# Fitting an antibody Fv to a mixed hydrophobic and charged site on an HTH protein

How do you bury a hydrophobic patch when charged side chains sit along its edges? Nonpolar groups gain from being covered, while charges need either water or a complementary partner. That is the problem posed by this target, an HTH cro/C1-type domain-containing protein from Paenibacillaceae.

Target sequence: MHIGRCLLPEILKELNWTQQDLADKTGISRSHIADICRKRYVTMSLPTALKVAFATGRPVESLYEIFYDEEESR

Starting Fv: VH: EVQLVESGAEVVKPGASVKMSCKASGYTLTISIDHWIKQTPGQGLEWIGAILPIFDLTSYTQKFKVKATLTSDKSSSTAYMQLSSLTSEDSAVYFCARSDIGRYGLFRYWGQGTSVTVSS VL: DIVMTQSPASLTVSLGQRATISCRASKSLSLSSKNSLHWYQQRPGQPPKLLIYLASNLASGVPARFNGSGSGTDFTLNIHPVEEEDAATYYCQHTRYYPVTFGSGTKLEIK

Predicted starting complex, target first:
């Protein structure tokens, strides 16, 4: 398994949310959310990922592209 | 395994508030989300909202944003829902359910339901 | 909000025959080749019980006579052969994003 790019920009577009909307729902600063969206190949901290996953109603693993090897398939 | 036990049935008057509880027993090794679901007689299931206790974050269906308040007590593994300004339309069975944050939101565990009757 | 349209509202099936329940979502439930669509069984006086998760996976302890299929917006629950204990109401549910919504339910009766 390896982690690809962050999907938060696409998620916000699908939800029709601004970055400020997500900031309001998570308590994460808008500037931090903007950094996450811009730095697509940088992972977010576990606390940040959990807050974003909950606020958007998405599984935490759906915040990033994830590629599975056959050996990791279960 | 996790078991969810809800508080007992409530018979209340219009305009009152009610606070029900959902206590989890057994250990979970994952970060859990507590959900609340309304079921009226002969009706389907309506998701009221959820709480993520570790960060005290909540999310609600728009219909319930004013009606319901979700809280939790992490130390006792108990989730709470308060319903305010009760009317006869709030008479229902209310379920709590639990999902794990990394498991596609599956409601694997359900409480037995709390019956609320609003008599006028 | 994603609207879940479930049909039929009720269904009567002879013991041993096939019951087929359909569920349609107003938006695709597919994400990374997984469909966030789940099926629940609710017997009278009981909470819902998870039957099928991610469209086609049987939950632990669920008999093989339950089968889920479909993708995107159209999903089907099949029960074959139908047994007496399958008399219940069945709900589809999505978890694509909040708010979570359920289908209106299908009541299955055995004759």
């Amino acid at each position: 398994m390896h982690i690809g790019r962050c999907l938060l920009p696409e998620i916000l577009k699908e939800l029709n949310w601004t970055q400020q909307d997500l900031a309001d729902k998570t308590g994460i600063s808008r500037s931090h959310i903007a950094d996450i969206c811009r730095k697509r190949y940088v992972t977010m901290s576990l606390p940040t990922a959990l807050k974003v996953a909950f606020a958007t109603g998405r599984p935490v693993e759906s915040l990033y592209e994830i590629f599975y090897d056959e050996e990791e398939s279960r | 395994e996790v078991q969810l036990v809800e508080s007992g049935a409530e018979v209340v008057k219009p305009g009152a508030s009610v606070k029900m509880s959902c206590k989890a027993s057994g250990y979970t090794l994952t970060i859990s989300i507590d959900h609340w679901i309304k079921q009226t007689p002969g009706q389907g299931l309506e998701w009221i909202g959820a709480i993520l206790p570790i960060f005290d974050l909540t999310s609600y269906t728009q219909k319930f944003k004013v009606k319901a308040t979700l809280t939790s007590d992490k130390s006792s593994s108990t989730a709470y829902m308060q319903l305010s300004s009760l009317t006869s339309e709030d008479s229902a069975v209310y379920f709590c359910a639990r999902s794990d944050i990394g498991r596609y939101g599956l409601f694997r565990y359900w409480g037995q339901g709390t019956s609320v009757t609003v008599s006028s | 909000d994603i609207v879940m349209t479930q049909s039929p509202a009720s269904l009567t099936v002879s013991l041993g025959q096939r019951a087929t329940i359909s569920c349609r979502a107003s938006k695709s439930l597919s994400l990374s080749s997984k469909n966030s669509l789940h099926w629940y069984q609710q017997r009278p006086g009981q909470p819902p019980k998870l039957l099928i998760y991610l469209a086609s996976n049987l939950a632990s302890g669920v008999p093989a006579r339950f089968n889920g299929s479909g993708s995107g917006t159209d999903f089907t629950l099949n029960i074959h052969p139908v047994e007496e204990e399958d008399a219940a109401t069945y709900y589809c549910q999505h978890t694509r994003y909040y708010p979570v919504t359920f289908g209106s339910g299908t009541k299955l009766e055995i004759k």

All the complexes here are computer models, and every binding outcome is a prediction drawn from them, with nothing measured. Residues are numbered sequentially along each chain, without an antibody numbering scheme.

At the outset, the heavy chain covers the target's helical Pro47, Leu50, Lys51 and Phe54. Light-chain CDR-L3 reaches the target's Gly57–Pro59 loop and Glu14. Each mutant is built on and compared with the best design so far, which I call the reference.

## Light-chain Y98F

Tyr98 in CDR-L3 rests against target Phe54 and Gly57. Versus the reference, Y98F is predicted to be the stronger binder. Phenylalanine keeps those contacts, and light-chain Leu31 now meets target Ser62. The likely explanation is that the ring does the work here, while a hydroxyl costs something to pull out of water. This mutant becomes the reference.

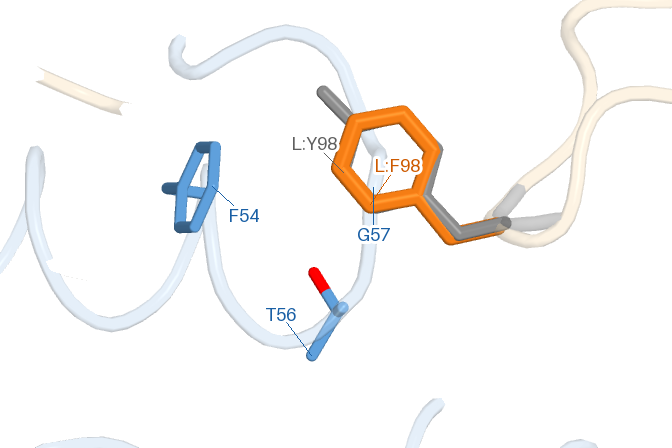
Light-chain Y98F beside target Phe54, Thr56 and Gly57, with the old side chain gray, the new one orange and target residues blue. Each close-up shows one of several predicted models, with close polar atoms joined by dashes; the text follows the consensus of the predictions, so the two can differ.

## Heavy-chain L52F

Leu52 in CDR-H2 lies against target Phe54. In simulations, L52F is predicted to bind about as favorably as the reference. The ring also reaches target Leu50, but that extra contact apparently buys nothing, so leucine stays.

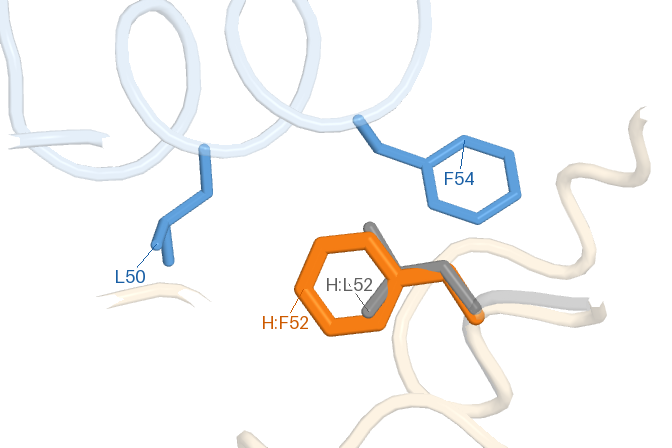
Heavy-chain L52F with target Leu50 and Phe54.

## Heavy-chain I33T/I51T with light-chain R96P

Heavy-chain Ile33 contacts target Phe54, which Ile51 only grazes. Light-chain Arg96 forms a salt bridge with target Glu14 but sits near the like-charged Arg58. The prediction for this mutant against the reference: weaker.

The Fv settles differently, with Pro96 against target Pro59 and Thr33 still on Phe54. Putting a polar group beside that ring and losing the salt bridge are both plausible costs.

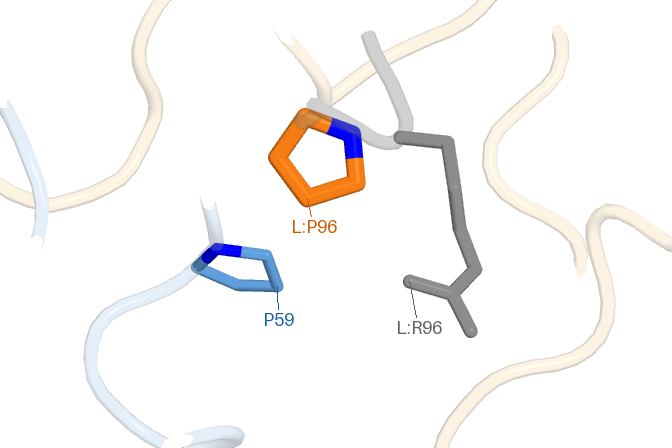
Light-chain R96P near target Pro59, with the old binder overlaid on the new pose.

## Heavy-chain D34Y with light-chain R96Y/Y97Q

Heavy-chain Asp34 has no lasting contact with the target. Light-chain Arg96 still sits by target Glu14 and Arg58, and Tyr97 leans on target Leu15 and Arg58. Here's what these mutations do: they raise predicted affinity by a wide margin.

Tyr96 and Gln97 touch the target only lightly, and Tyr34 stays out of contact. Light-chain Lys27 takes over the salt bridge to Glu14, though it too is near Arg58, and heavy-chain Leu52 reaches target Leu50. A neutral residue 96 may suit this mixed-charge spot, but the contacts hardly explain so large a gain, and no single mutation can be credited. All three enter the reference.

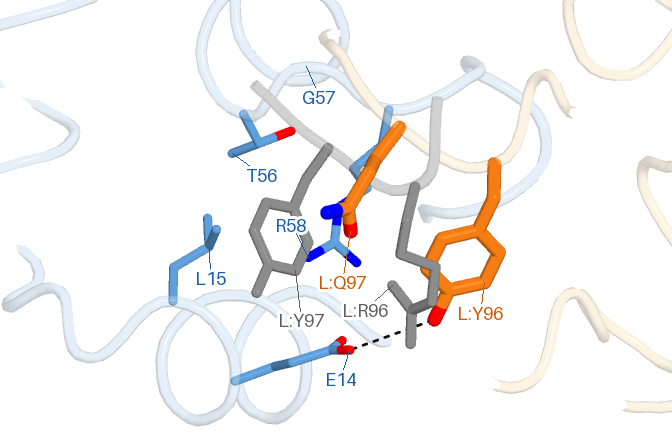
Light-chain R96Y/Y97Q with target Glu14, Leu15, Thr56, Gly57 and Arg58.

## Heavy-chain G102E/Y104W with light-chain S32D

Heavy-chain Gly102 and Tyr104 make backbone hydrogen bonds to target Glu61, and Tyr104 also hydrogen-bonds to target Tyr68. Light-chain Ser32 touches target Ile66. With these mutations, the complex is predicted to form less readily.

Trp104 lies across target Leu50, Ala53, Phe54, Gly57 and Arg58, giving up the old bonds. Glu102 and Asp32 both end up near Glu61, so charge repulsion may outweigh the added packing.

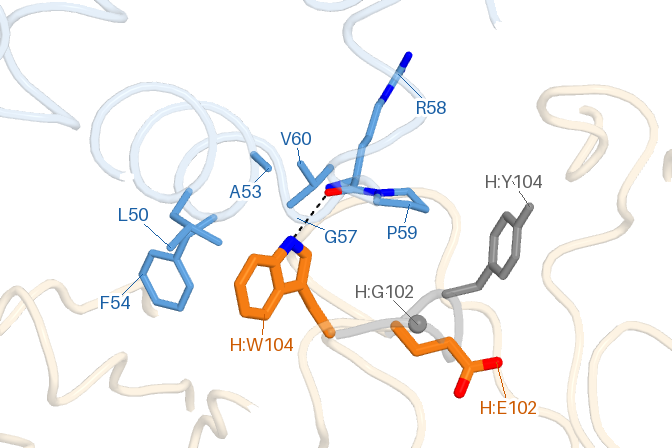
Heavy-chain G102E/Y104W with target Leu50, Ala53, Phe54 and Gly57 through Val60, the old binder overlaid on the new pose.

## Heavy-chain F55L/G102L with light-chain S33G

Heavy-chain Phe55 spans target Pro47, Leu50 and Lys51, and Gly102 bonds to target Glu61. Light-chain Ser33 makes no consistent contact. This combination is expected to disfavor complex formation, and strongly.

Leu55 retains only Leu50, while Leu102 loses the hydrogen bond. I suspect leucine is too small to replace the ring at 55, although that mutation is not tested alone.

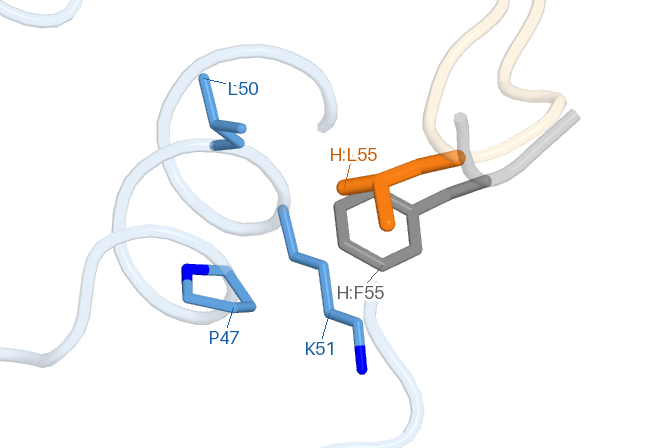
Heavy-chain F55L with target Pro47, Leu50 and Lys51.

## Heavy-chain L52F on the current reference

Leu52 now touches both target Leu50 and Phe54. Versus this reference, L52F is predicted to be the weaker binder. The ring reaches the same residues that leucine does, so it presumably adds bulk without useful coverage. A mutation that looks neutral in one background can carry a cost in another.

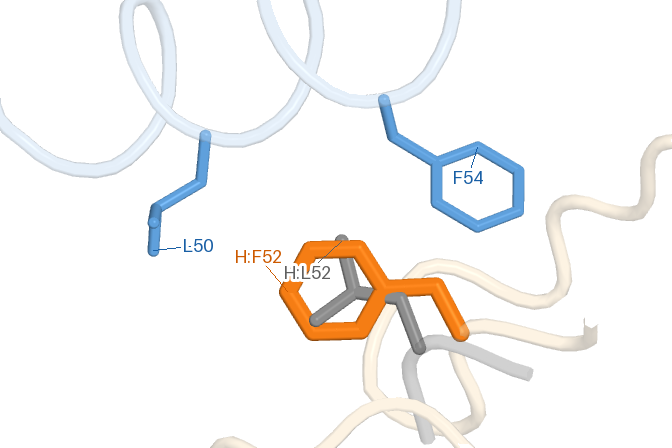
Heavy-chain L52F beside target Leu50 and Phe54.

## Heavy-chain G102V with light-chain K27P/Y96W

Heavy-chain Gly102 bonds to target Glu61. Light-chain Lys27 pairs with target Glu14, and Tyr96 skims Glu14 and the Gly57–Pro59 loop. In simulations, this mutant is predicted to bind far less favorably than the reference.

Trp96 gains a backbone hydrogen bond to target Arg58, but the Glu14 salt bridge disappears. So do the hydrogen bonds from heavy-chain 102 to Glu61 and from Tyr104 to target Tyr68. Shedding these polar partnerships together is a plausible cause.

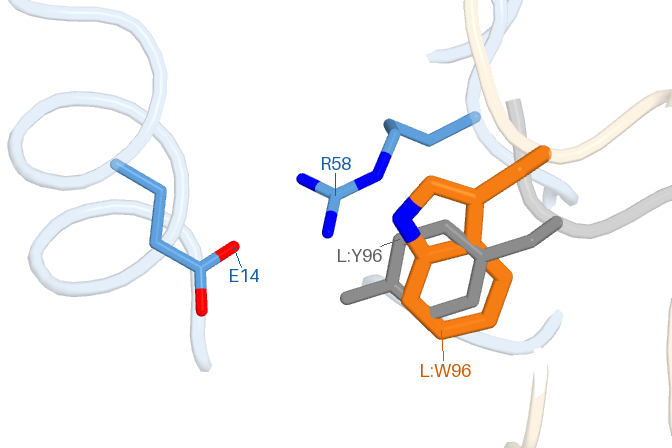
Light-chain Y96W with target Glu14 and Arg58.

## Heavy-chain I101L with light-chain Y96W/F98Y

Heavy-chain Ile101 contacts target Leu50 and Val60. Light-chain Tyr96 is loosely engaged, while Phe98 sits on target Phe54 and Gly57, with a backbone hydrogen bond to the latter. The prediction against the reference: much weaker.

Leu101 keeps Val60 but loses Leu50, suggesting that branching matters here. The light-chain contacts hardly change, though Tyr98 restores the hydroxyl whose removal helped earlier, and tryptophan at 96 now appears in a second poor mutant.

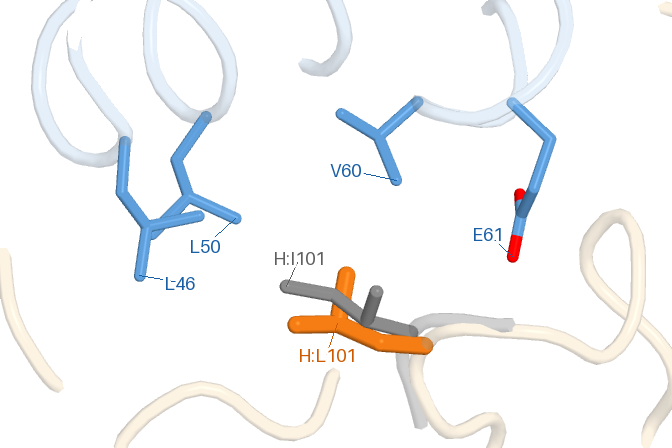
Heavy-chain I101L with target Leu46, Leu50, Val60 and Glu61.

## Heavy-chain Y104P

Tyr104 in CDR-H3 contacts and hydrogen-bonds to target Glu61 and Tyr68. Here's what Y104P does: it leaves predicted affinity about unchanged.

Pro104 sits against target Gly57 and Arg58. In the heavy chain, Arg103 gains a salt bridge to Glu61, Ile101 reaches target Phe54 and Leu57 meets target Thr26. Meanwhile, Ile31 and Leu52 leave target Leu50, and Gly102 loses its bond. Gains and losses seem to cancel, and the reference stays.

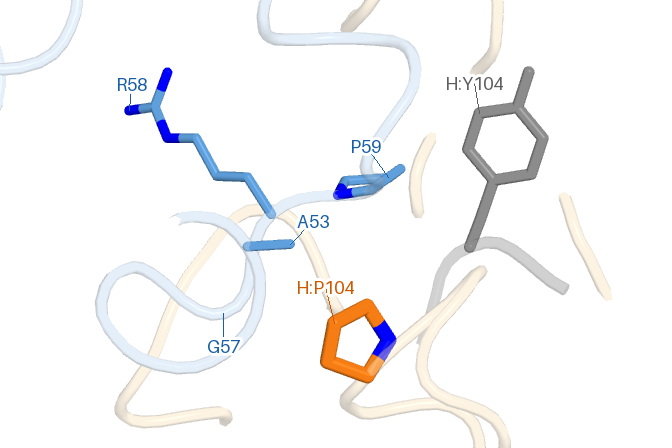
Heavy-chain Y104P with target Ala53, Gly57, Arg58 and Pro59, the old binder overlaid on the new pose.

## Heavy-chain S32D/R103L with light-chain Q97N

Heavy-chain Ser32 has no regular target partner, and the Arg103 backbone bonds to target Glu61. Light-chain Gln97 brushes target Gly57 and Arg58. After these mutations, the modeled complex forms less readily.

Leu103 and Asn97 make only faint contacts, Asp32 stays out of contact, and heavy-chain Gly102 also loses its bond to Glu61. Leaving that carboxylate with fewer partners, and removing a positive charge near it, may explain the decline.

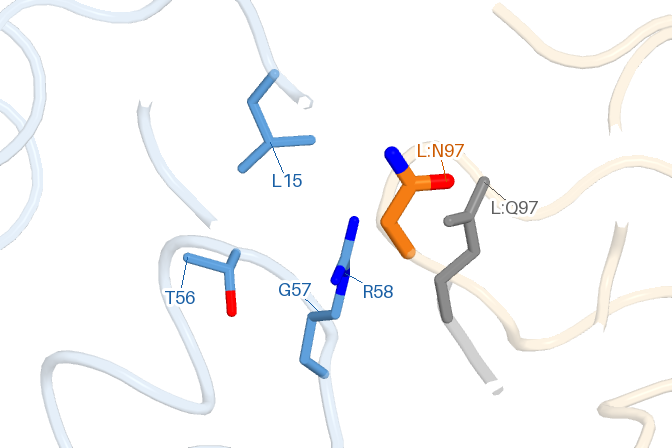
Light-chain Q97N with target Leu15, Thr56, Gly57 and Arg58.

## Heavy-chain L57Y/G105F with light-chain K34Y

Heavy-chain Leu57 lies on target Lys51 and Phe54, and Gly105 just reaches target Pro59 and Glu61. Light-chain Lys34 contacts target Tyr68. These mutations are expected to disfavor complex formation by a large margin.

Tyr57 adds a hydrogen bond to the target Thr26 backbone, Phe105 covers the Gly57–Pro59 loop, and Tyr34 meets Glu61. Heavy-chain Gly102 loses its bond, but the contacts alone don't explain the drop. Perhaps CDR-H3 needs the flexibility of glycine at 105.

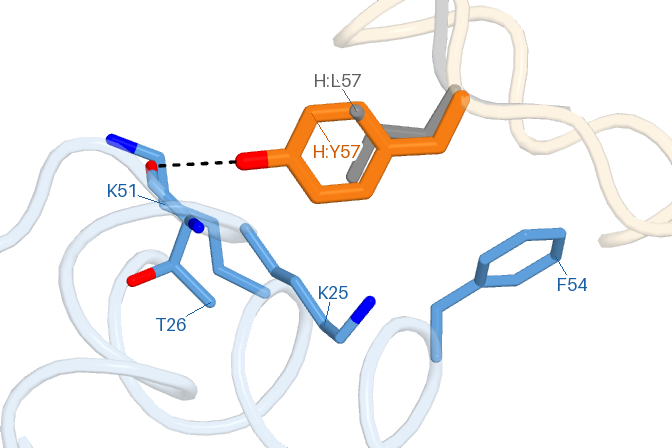
Heavy-chain L57Y with target Lys25, Thr26, Lys51 and Phe54.

## Heavy-chain I31R/G105E with light-chain N57T

Heavy-chain Ile31 touches target Leu50, and Gly105 is near target Pro59 and Glu61. Light-chain Asn57 is not in regular contact. Versus the reference, this mutant is predicted to be the weaker binder.

The binding orientation changes, and Arg31 no longer engages the target. Glu105 only grazes target Gly57, while heavy-chain Gly102 and Arg103 lose their bonds to Glu61. Replacing Gly105 may again disturb the loop, though the mutations cannot be separated.

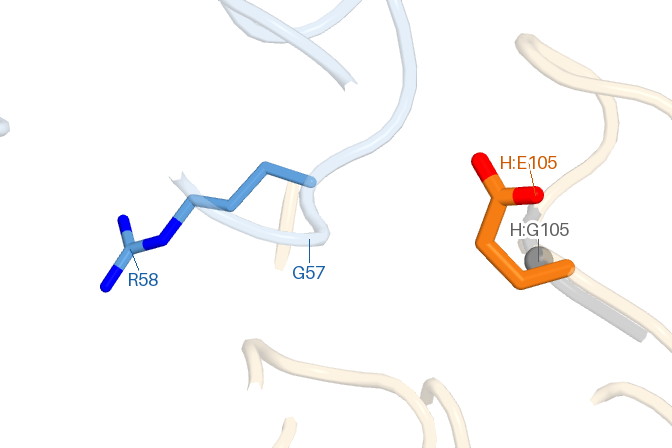
Heavy-chain G105E near target Gly57 and Arg58, with the old binder overlaid on the new pose.

## Light-chain S36R

Ser36 in CDR-L1 makes no persistent target contact. In simulations, S36R is predicted to bind less favorably than the reference.

Arg36 lies along target Pro59 and forms a salt bridge with Glu61. However, heavy-chain Gly102 loses its bond to that glutamate, and heavy-chain Ile31 and Leu52 come off target Leu50. With this CDR-H3, the new ion pair seems to cost more than it returns.

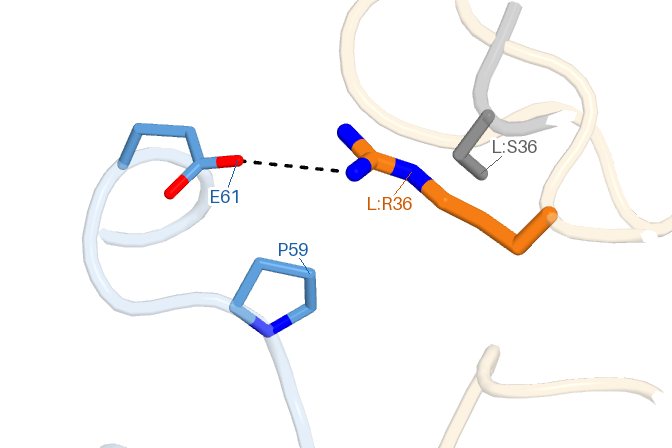
Light-chain S36R with target Pro59 and Glu61.

## Heavy-chain G102L/Y104P with light-chain S36R

Heavy-chain Gly102 and Tyr104 both bond to target Glu61, Tyr104 also engages target Tyr68, and light-chain Ser36 has no partner. The prediction for the combination against the reference: stronger.

The Fv repositions, with Arg36 on target Pro59 and paired with Glu61. Pro104 meets target Gly57, and Leu102 skims Pro59 through Glu61. Heavy-chain Ile101 gains target Phe54, although Ile31 and Leu52 again leave target Leu50.

Alone, Y104P is predicted to be neutral and S36R unfavorable, while G102L has appeared only in a mutant modeled as much weaker. My inference is that the remodeled CDR-H3 lets go of Glu61, so Arg36 can claim it without competition. All three pass into the reference.

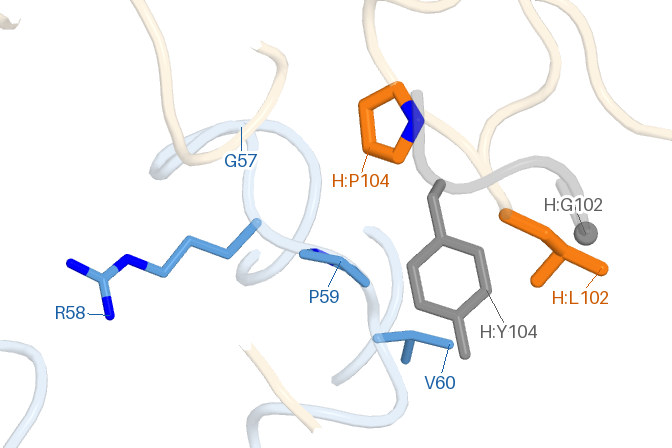
Heavy-chain G102L/Y104P with target Gly57, Arg58, Pro59 and Val60, the old binder overlaid on the new pose.

## Heavy-chain I51T with light-chain L31Y/F98Y

Heavy-chain Ile51 is at the fringe of target Phe54. Light-chain Leu31 contacts target Arg58, Pro59 and Ser62. Light-chain Phe98 covers target Phe54, Thr56 and Gly57, with a backbone hydrogen bond to Thr56. Here's what these mutations do: they sharply lower predicted affinity.

Tyr31 loses Pro59, Tyr98 loses Thr56 and its hydrogen bond, and Thr51 remains marginal. The result fits a preference for phenylalanine at 98, though the other mutations may share the blame.

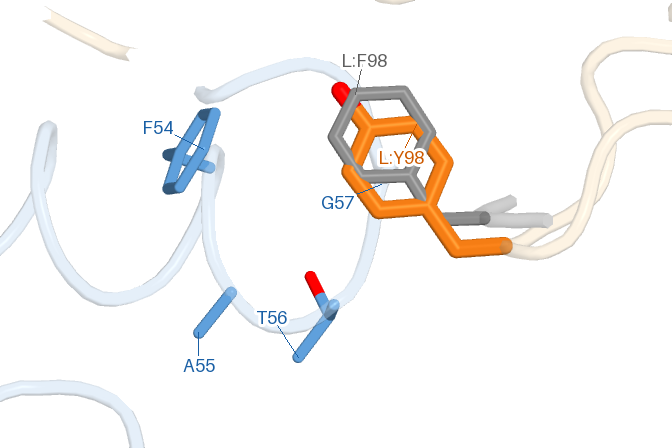
Light-chain F98Y with target Phe54, Ala55, Thr56 and Gly57.

## What this target wants from a binder

The best design carries heavy-chain D34Y/G102L/Y104P and light-chain S36R/R96Y/Y97Q/Y98F. It is predicted to bind far better than the starting Fv, and its interface is modeled with confidence.

Final Fv: VH: EVQLVESGAEVVKPGASVKMSCKASGYTLTISIYHWIKQTPGQGLEWIGAILPIFDLTSYTQKFKVKATLTSDKSSSTAYMQLSSLTSEDSAVYFCARSDILRPGLFRYWGQGTSVTVSS VL: DIVMTQSPASLTVSLGQRATISCRASKSLSLSSKNRLHWYQQRPGQPPKLLIYLASNLASGVPARFNGSGSGTDFTLNIHPVEEEDAATYYCQHTYQFPVTFGSGTKLEIK

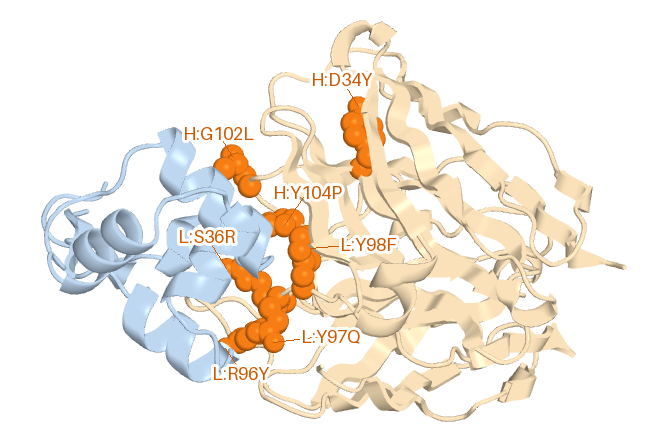
The whole final complex, with the target pale blue, the binder pale orange and side chains that differ from the start as orange spheres.

The predictions favor a largely hydrophobic cradle around target Phe54, built from heavy-chain Ile33, Ala50, Leu52, Leu57, Ser59 and Ile101 together with light-chain Phe98. Heavy-chain Phe55 extends it over target Pro47, Leu50 and Lys51. Single mutations support leucine at heavy-chain 52 and a ring without a hydroxyl at light-chain 98. The case for the other residues rests on contacts and combined mutants.

At the rim, the models favor polar partners from the light chain. Lys27 and Tyr96 engage target Glu14, Gln97 hydrogen-bonds to target Arg58, and Leu31 shields the neighboring Pro59. Light-chain Arg36 pairs with target Glu61, but is favored only alongside heavy-chain Leu102 and Pro104.

The predictions argue, mostly from combined mutants, against acidic side chains near target Glu61, tryptophan at light-chain 96, shrinking heavy-chain Phe55 and replacing heavy-chain Gly105. They also caution against adding a large ring or a salt bridge without checking which existing contacts it displaces.